A nanobody against ribosomal protein L25

The starting design is a 113-residue nanobody modelled on the 50S ribosomal protein L25 from Micrococcaceae, where it lies across several strands and their neighboring loops. All structures and binding outcomes here are computed, not measured.

Target sequence: MSEIKITAEPRTDFGKGYARRIRAVGDIPAVIYGNGKEPKHVTLPGHETTLAVRNKDVVLVIEVDGEQFKTRVQDIQRHPIRPELQHIDLLFVD

Starting nanobody: QVQLVESGGGLVQPGRSLRLSCAASGYISSFRFMAWYRQAPGKQRELVASIHRNGIPYYADSVKGRFTISRDNGKNTVYLQMNSLKPEDTAVYYCNVFLPDYWGQGTQVTVSS

This is the structural model for those sequences.
């Protein structure tokens, strides 16, 4: 089981177009949820994350606001035509 | 374009129940999260409950055990069953969907004797 650390930015923009603006700079909107915890909406670095999730069994150690969270990939939404990742669902793991 | 229409709000006495509904029109195929937020006068909007399309819910501590969120993926509809209502639950309740992000206009819930 491989673990890969990814530094993420927390979401601060809750308006329409948030995901489009994130993708416009090459990054990936994501959510970390489950385990009875409040969902965390984050922006993942596009290139680094795309490489890391080639193996869906990867454990992503997400660092946001000075805290680290172990996560597993639950689902990846891909652009229907282009190779870019549109969104990633991550589950909290202990 | 997606529109969210909330219903089920109203004025009720403490201890009573309400069921909120929010139906999405203008179907979208990637409805990952649906949620209820609320905002009381002079306070910030807060997450009350959310639910992933796979059924995993989240509840704020202030409503655990009293509120139940559910969704019908076939109808693109989310529900909030609010039991044992307290005056502190008085707020405008907003429906939200995430990715793409849309908000309803809100429905007023007032709990007062």

Residues are numbered sequentially along each chain, not by an antibody scheme. In the nanobody's CDR1, Arg32 reaches the target's Asp75, Gln77, His87 and Asp89, while Phe33 rests on Val31 and Tyr33. CDR2 surrounds the target's Tyr33 and covers its Lys37 to Pro39 loop. CDR3 meets the target's Arg11, Lys16, His41 and His87. Each mutant is built from, and compared with, the best design so far, called the incumbent.

Calculations indicate that Y58I, in CDR2, disfavors complex formation. Tyr58 lies against the target's Lys37, Glu38 and Pro39, and a branched isoleucine may be a poor substitute for its flat ring. The mutant has no reliable pose to confirm this.

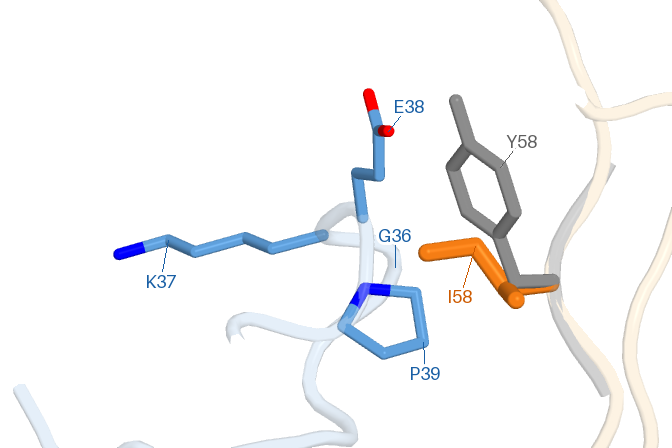
Y58I laid onto the earlier pose beside target Gly36 to Pro39, with the old side chain gray, the new one orange and target residues blue. Throughout, dashed lines are the polar contacts of just the one model drawn; some don't hold up in repeat predictions, and the text doesn't count them.

The predicted consequence of D101A, in CDR3, is preserved binding. Alanine cannot keep Asp101's salt bridge to the target's Arg11, so that pairing seems dispensable, although the mutant's placement is uncertain. The incumbent stays.

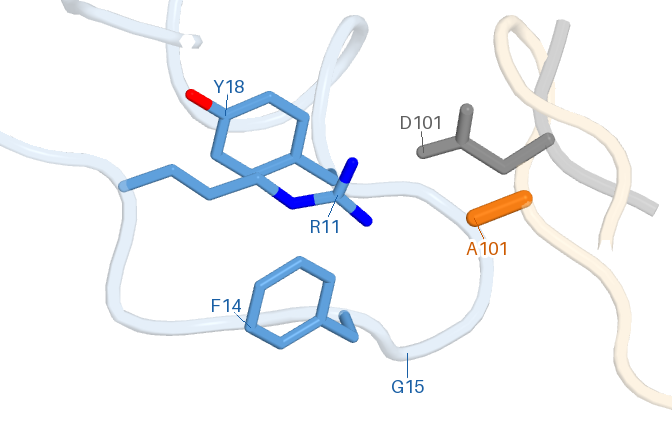
D101A with target Arg11, Phe14, Gly15 and Tyr18.

The CDR2 mutant S50F is judged worse in predicted binding. Ser50 only grazes the target's Pro39. A phenyl ring may be too large for the gap, but no dependable pose emerges.

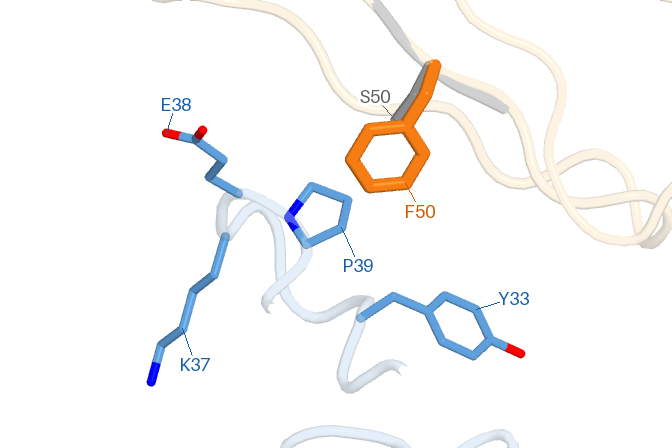
S50F laid onto the earlier pose, with target Tyr33, Lys37, Glu38 and Pro39.

With L99D, in CDR3, the nanobody is expected to bind far more tightly, and this mutant becomes the incumbent. Leu99 rests on the target's His87, which the aspartate hardly reaches. Elsewhere, the nanobody's Phe33 gains contact with His41, and its Asp101 gives up the Arg11 salt bridge and settles against Phe14. Its Arg32 loses the Asp75 salt bridge and some packing against Asp89. These shifts do not readily explain so large a gain, though an acid may suit a surface bearing Arg11 and other basic residues.

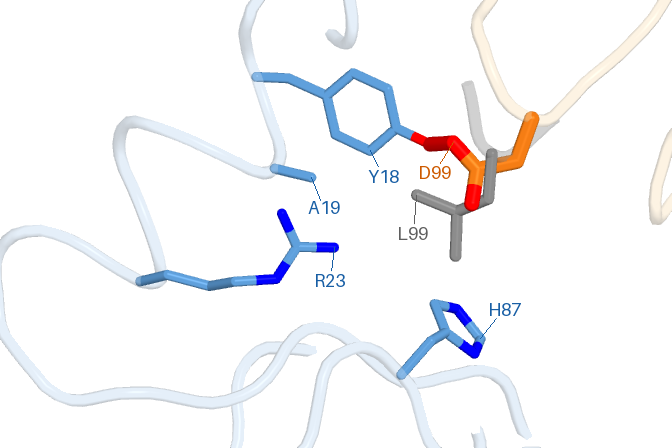
L99D with target Tyr18, Ala19, Arg23 and His87.

Calculations find S50T neutral toward complex formation. Threonine's extra methyl group turns a glancing touch on the target's Pro39 into real packing, but with no evident benefit here, and Ser50 stays.

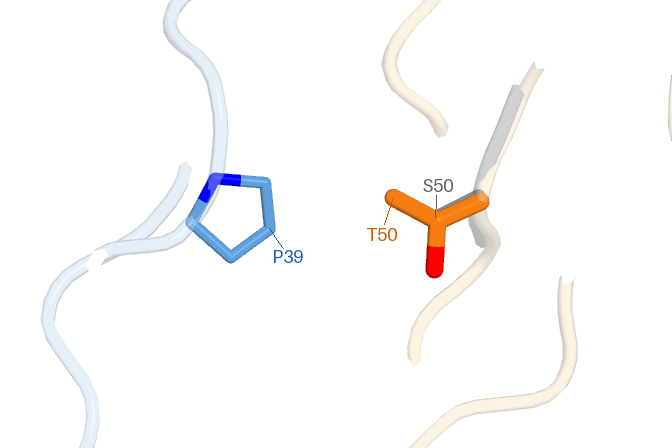
S50T with target Pro39.

For the CDR3 pair F98N/D101N, the modelled consequence is greatly strengthened binding, and both swaps are carried forward. Phe98 lies against the target's Phe14 and His41, whereas Asn98 hydrogen-bonds to His41. Asn101 keeps the aspartate's contact with Phe14 and adds a backbone-to-backbone hydrogen bond with it, and the nanobody's Asp99 now meets Phe14 too. Losing a bulky ring and a charge may let the loop seat more closely, but neither swap can be credited alone.

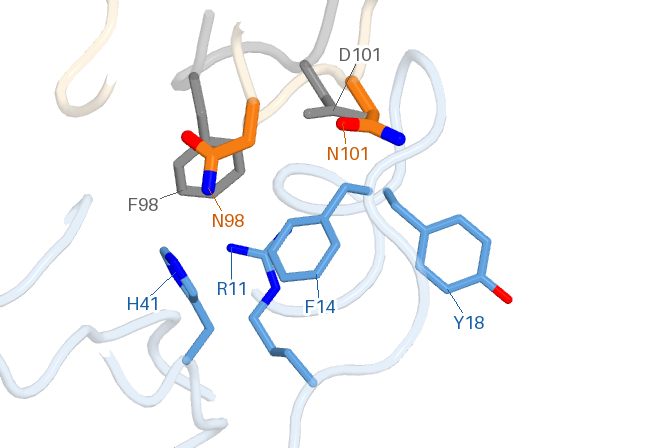
F98N/D101N with target Arg11, Phe14, Tyr18 and His41.

Set against the new incumbent, R32F in CDR1 is judged far worse in predicted binding. Arg32 hydrogen-bonds to the target's Gln77 and His87 and forms a salt bridge with Asp89. Phenylalanine still touches Gln77 and His87 but offers neither charge nor hydrogen-bond donors, which probably accounts for the loss.

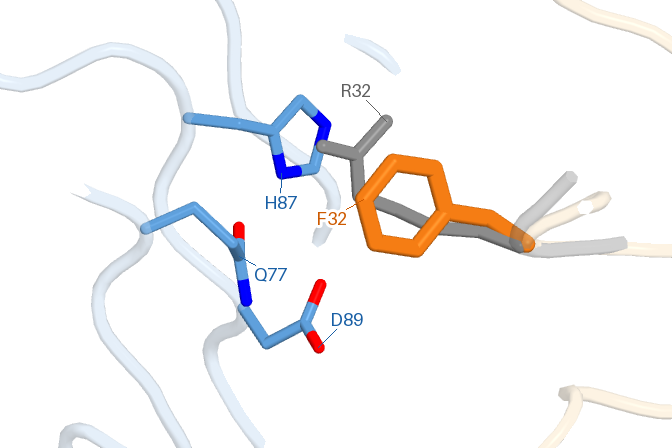
R32F with target Gln77, His87 and Asp89.

With R53Y, in CDR2, the nanobody is expected to bind about as tightly as the incumbent. Arg53 merely brushes the target's Gln77, and tyrosine finds no lasting contact. The position appears peripheral, and the swap is not kept.

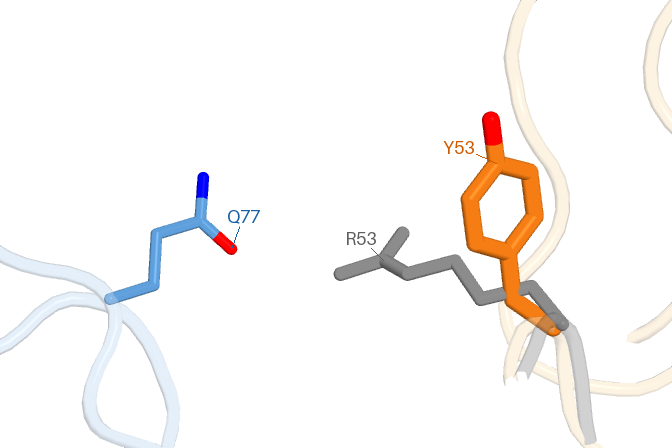
R53Y with target Gln77.

Calculations indicate that S50T, now made on the incumbent carrying F98N/D101N, favors complex formation, and it is adopted. As before, threonine fits against the target's Pro39 where serine scarcely reaches. The local contacts do not explain why it helps only this time; its value may depend on the altered CDR3.

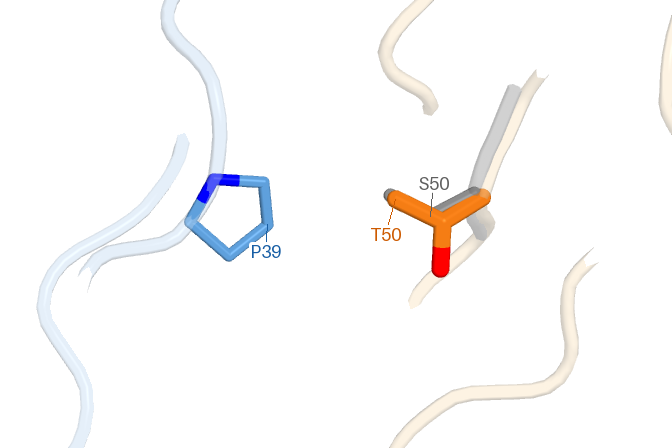
S50T with target Pro39.

The predicted consequence of D99W is severely weakened binding. In the present incumbent, Asp99 forms a salt bridge with the target's Arg11 and lies against Phe14. Tryptophan removes the charge and adds considerable bulk, either of which could be responsible, and the mutant cannot be placed with confidence.

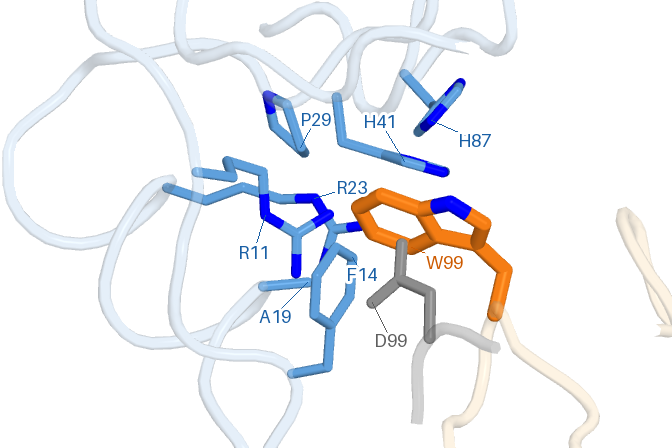
D99W with target Arg11, Phe14, Ala19, Arg23, Pro29, His41 and His87.

The R32I mutant is judged far worse in computed binding. Of arginine's contacts with the target's Gln77, His87 and Asp89, isoleucine retains only nonpolar contact with His87. The nanobody's His52 also loses its hydrogen bond to the target's Tyr33. Aliphatic or aromatic, a hydrophobic group seems unable to replace arginine's polar network.

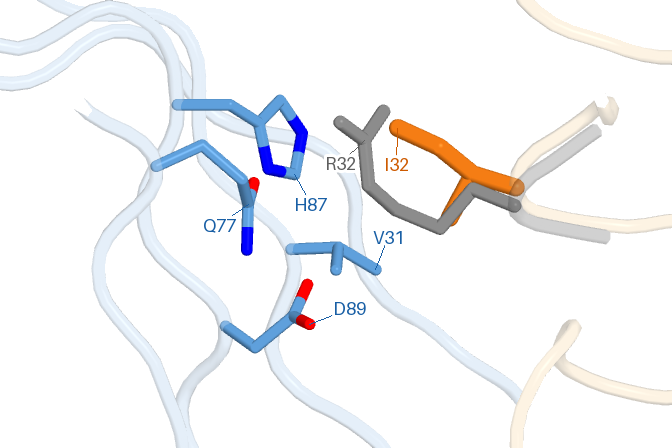
R32I with target Val31, Gln77, His87 and Asp89.

With Y58E/Y102L, in CDR2 and CDR3, the nanobody is expected to bind far more loosely. Tyr58 covers the target's Gly36 to Pro39, while Tyr102 only skims Lys16. Trading the first ring for an acid near the target's Glu38 is the likelier cause, but the swaps are not separated and the mutant's pose is unresolved.

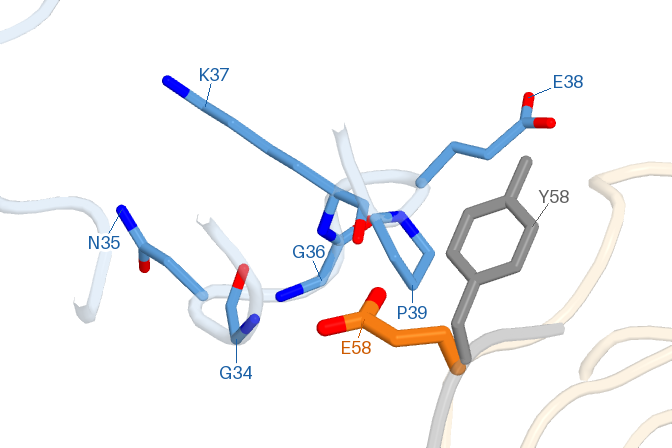
Y58E laid onto the earlier pose, with target Gly34 to Pro39.

Calculations indicate that D99L, which restores the original leucine, strongly disfavors complex formation. The salt bridge to the target's Arg11 disappears, and leucine makes only faint contact with Phe14 and Gly15. The nanobody also loses Pro100's contact with Lys16, Asn101's backbone bond to Phe14 and His52's bond to Tyr33. Aspartate thus appears to anchor CDR3 and steady contacts beyond it.

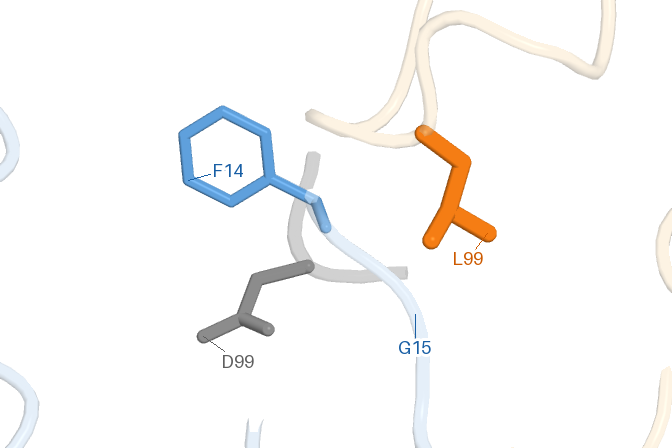
D99L with target Phe14 and Gly15, the old binder laid onto the new pose.

For Y58D/D99P, the modelled consequence is much weaker binding. The pair removes both the ring over the target's Gly36 to Pro39 and the charge facing Arg11, and proline also constrains the CDR3 backbone. No trustworthy pose results, and the loss cannot be divided between the swaps.

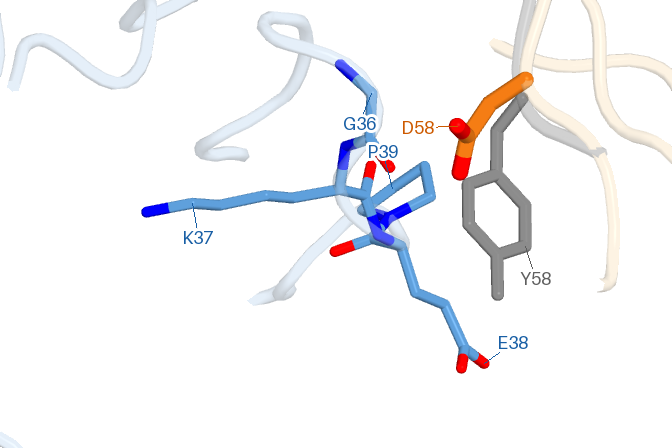
Y58D laid onto the earlier pose, with target Gly36 to Pro39.

The R32Y/Y58Q mutant is judged far worse in predicted binding. Tyrosine cannot reproduce Arg32's salt bridge to the target's Asp89, and glutamine lacks the broad face that Tyr58 presents to the loop around Pro39. Either could matter, and the mutant's position on the target is uncertain.

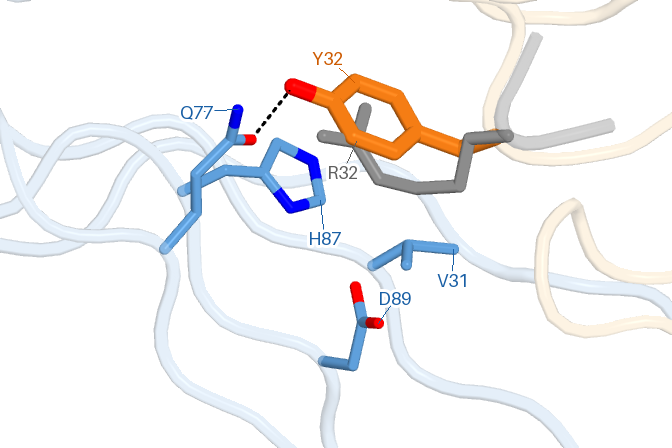
R32Y with target Val31, Gln77, His87 and Asp89.

With N98Q, the nanobody is expected to bind more loosely. In this incumbent, Asn98 sits only lightly against the target's Phe14 and His41. Glutamine reaches His41 with a hydrogen bond, but the nanobody loses the contacts of Asp99 with Phe14 and Pro100 with Lys16, as well as His52's bond to Tyr33. The extra methylene may win one bond at the cost of displacing its neighbors.

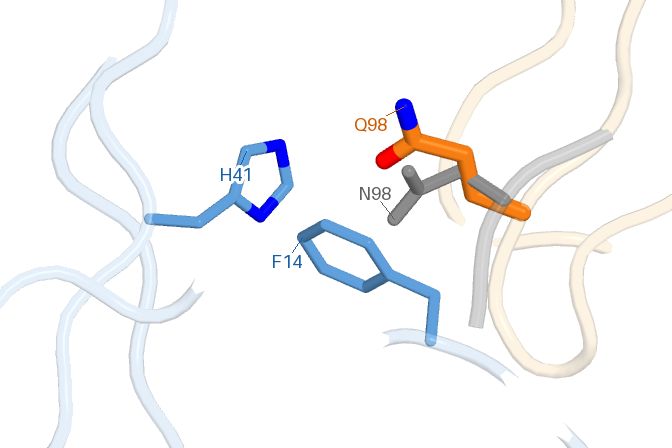
N98Q with target Phe14 and His41.

Calculations find Y58F neutral toward complex formation. Phenylalanine covers the target's Gly36 to Pro39 just as tyrosine does, suggesting that the ring matters and the hydroxyl contributes little. The incumbent keeps Tyr58.

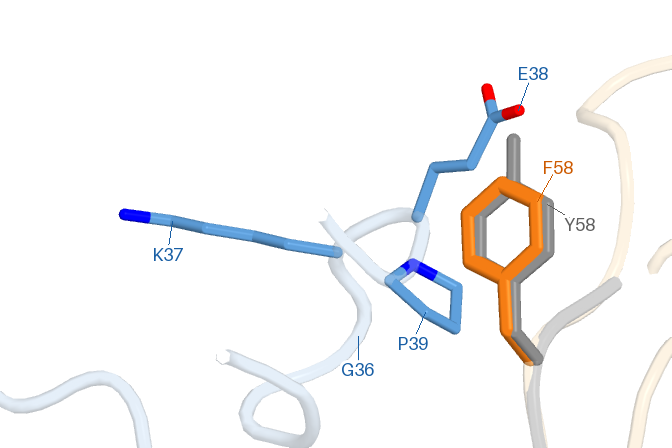
Y58F with target Gly36 to Pro39.

The best design overall is S50T/F98N/L99D/D101N. It has a confidently modelled interface and is predicted to bind far better than the starting nanobody.

Final nanobody: QVQLVESGGGLVQPGRSLRLSCAASGYISSFRFMAWYRQAPGKQRELVATIHRNGIPYYADSVKGRFTISRDNGKNTVYLQMNSLKPEDTAVYYCNVNDPNYWGQGTQVTVSS

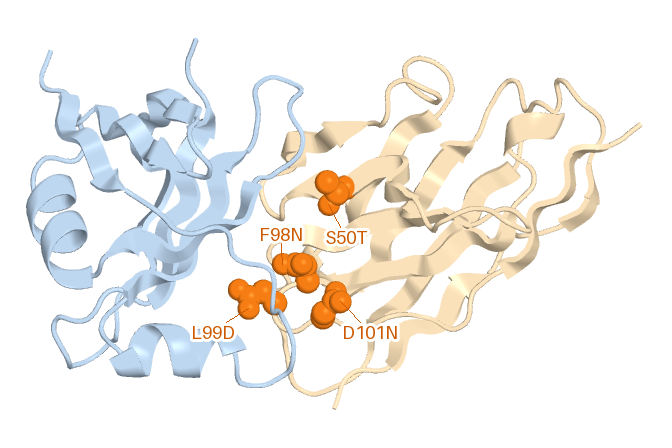
The final complex, with the target pale blue, the nanobody pale orange and side chains that differ from the start as orange spheres.

Against this target, the predictions favor arginine at nanobody position 32, engaging the target's Gln77, His87 and Asp89. They favor an aromatic ring at 58, tyrosine or phenylalanine, over the Gly36 to Pro39 loop, with a compact threonine at 50 against Pro39. Between these sites, the nanobody's Phe33, His52, Asn54 and Ile56 gather around the target's Tyr33, though no swap tests them. In CDR3, the predictions favor aspartate at 99, facing the target's Arg11, together with the asparagine pair at 98 and 101, which accompanies a backbone bond to Phe14. Position 53 appears tolerant. The changes to avoid, by these calculations, are hydrophobic residues at 32 or 99, loss of the ring at 58, a bulky ring at 50 and the longer glutamine at 98.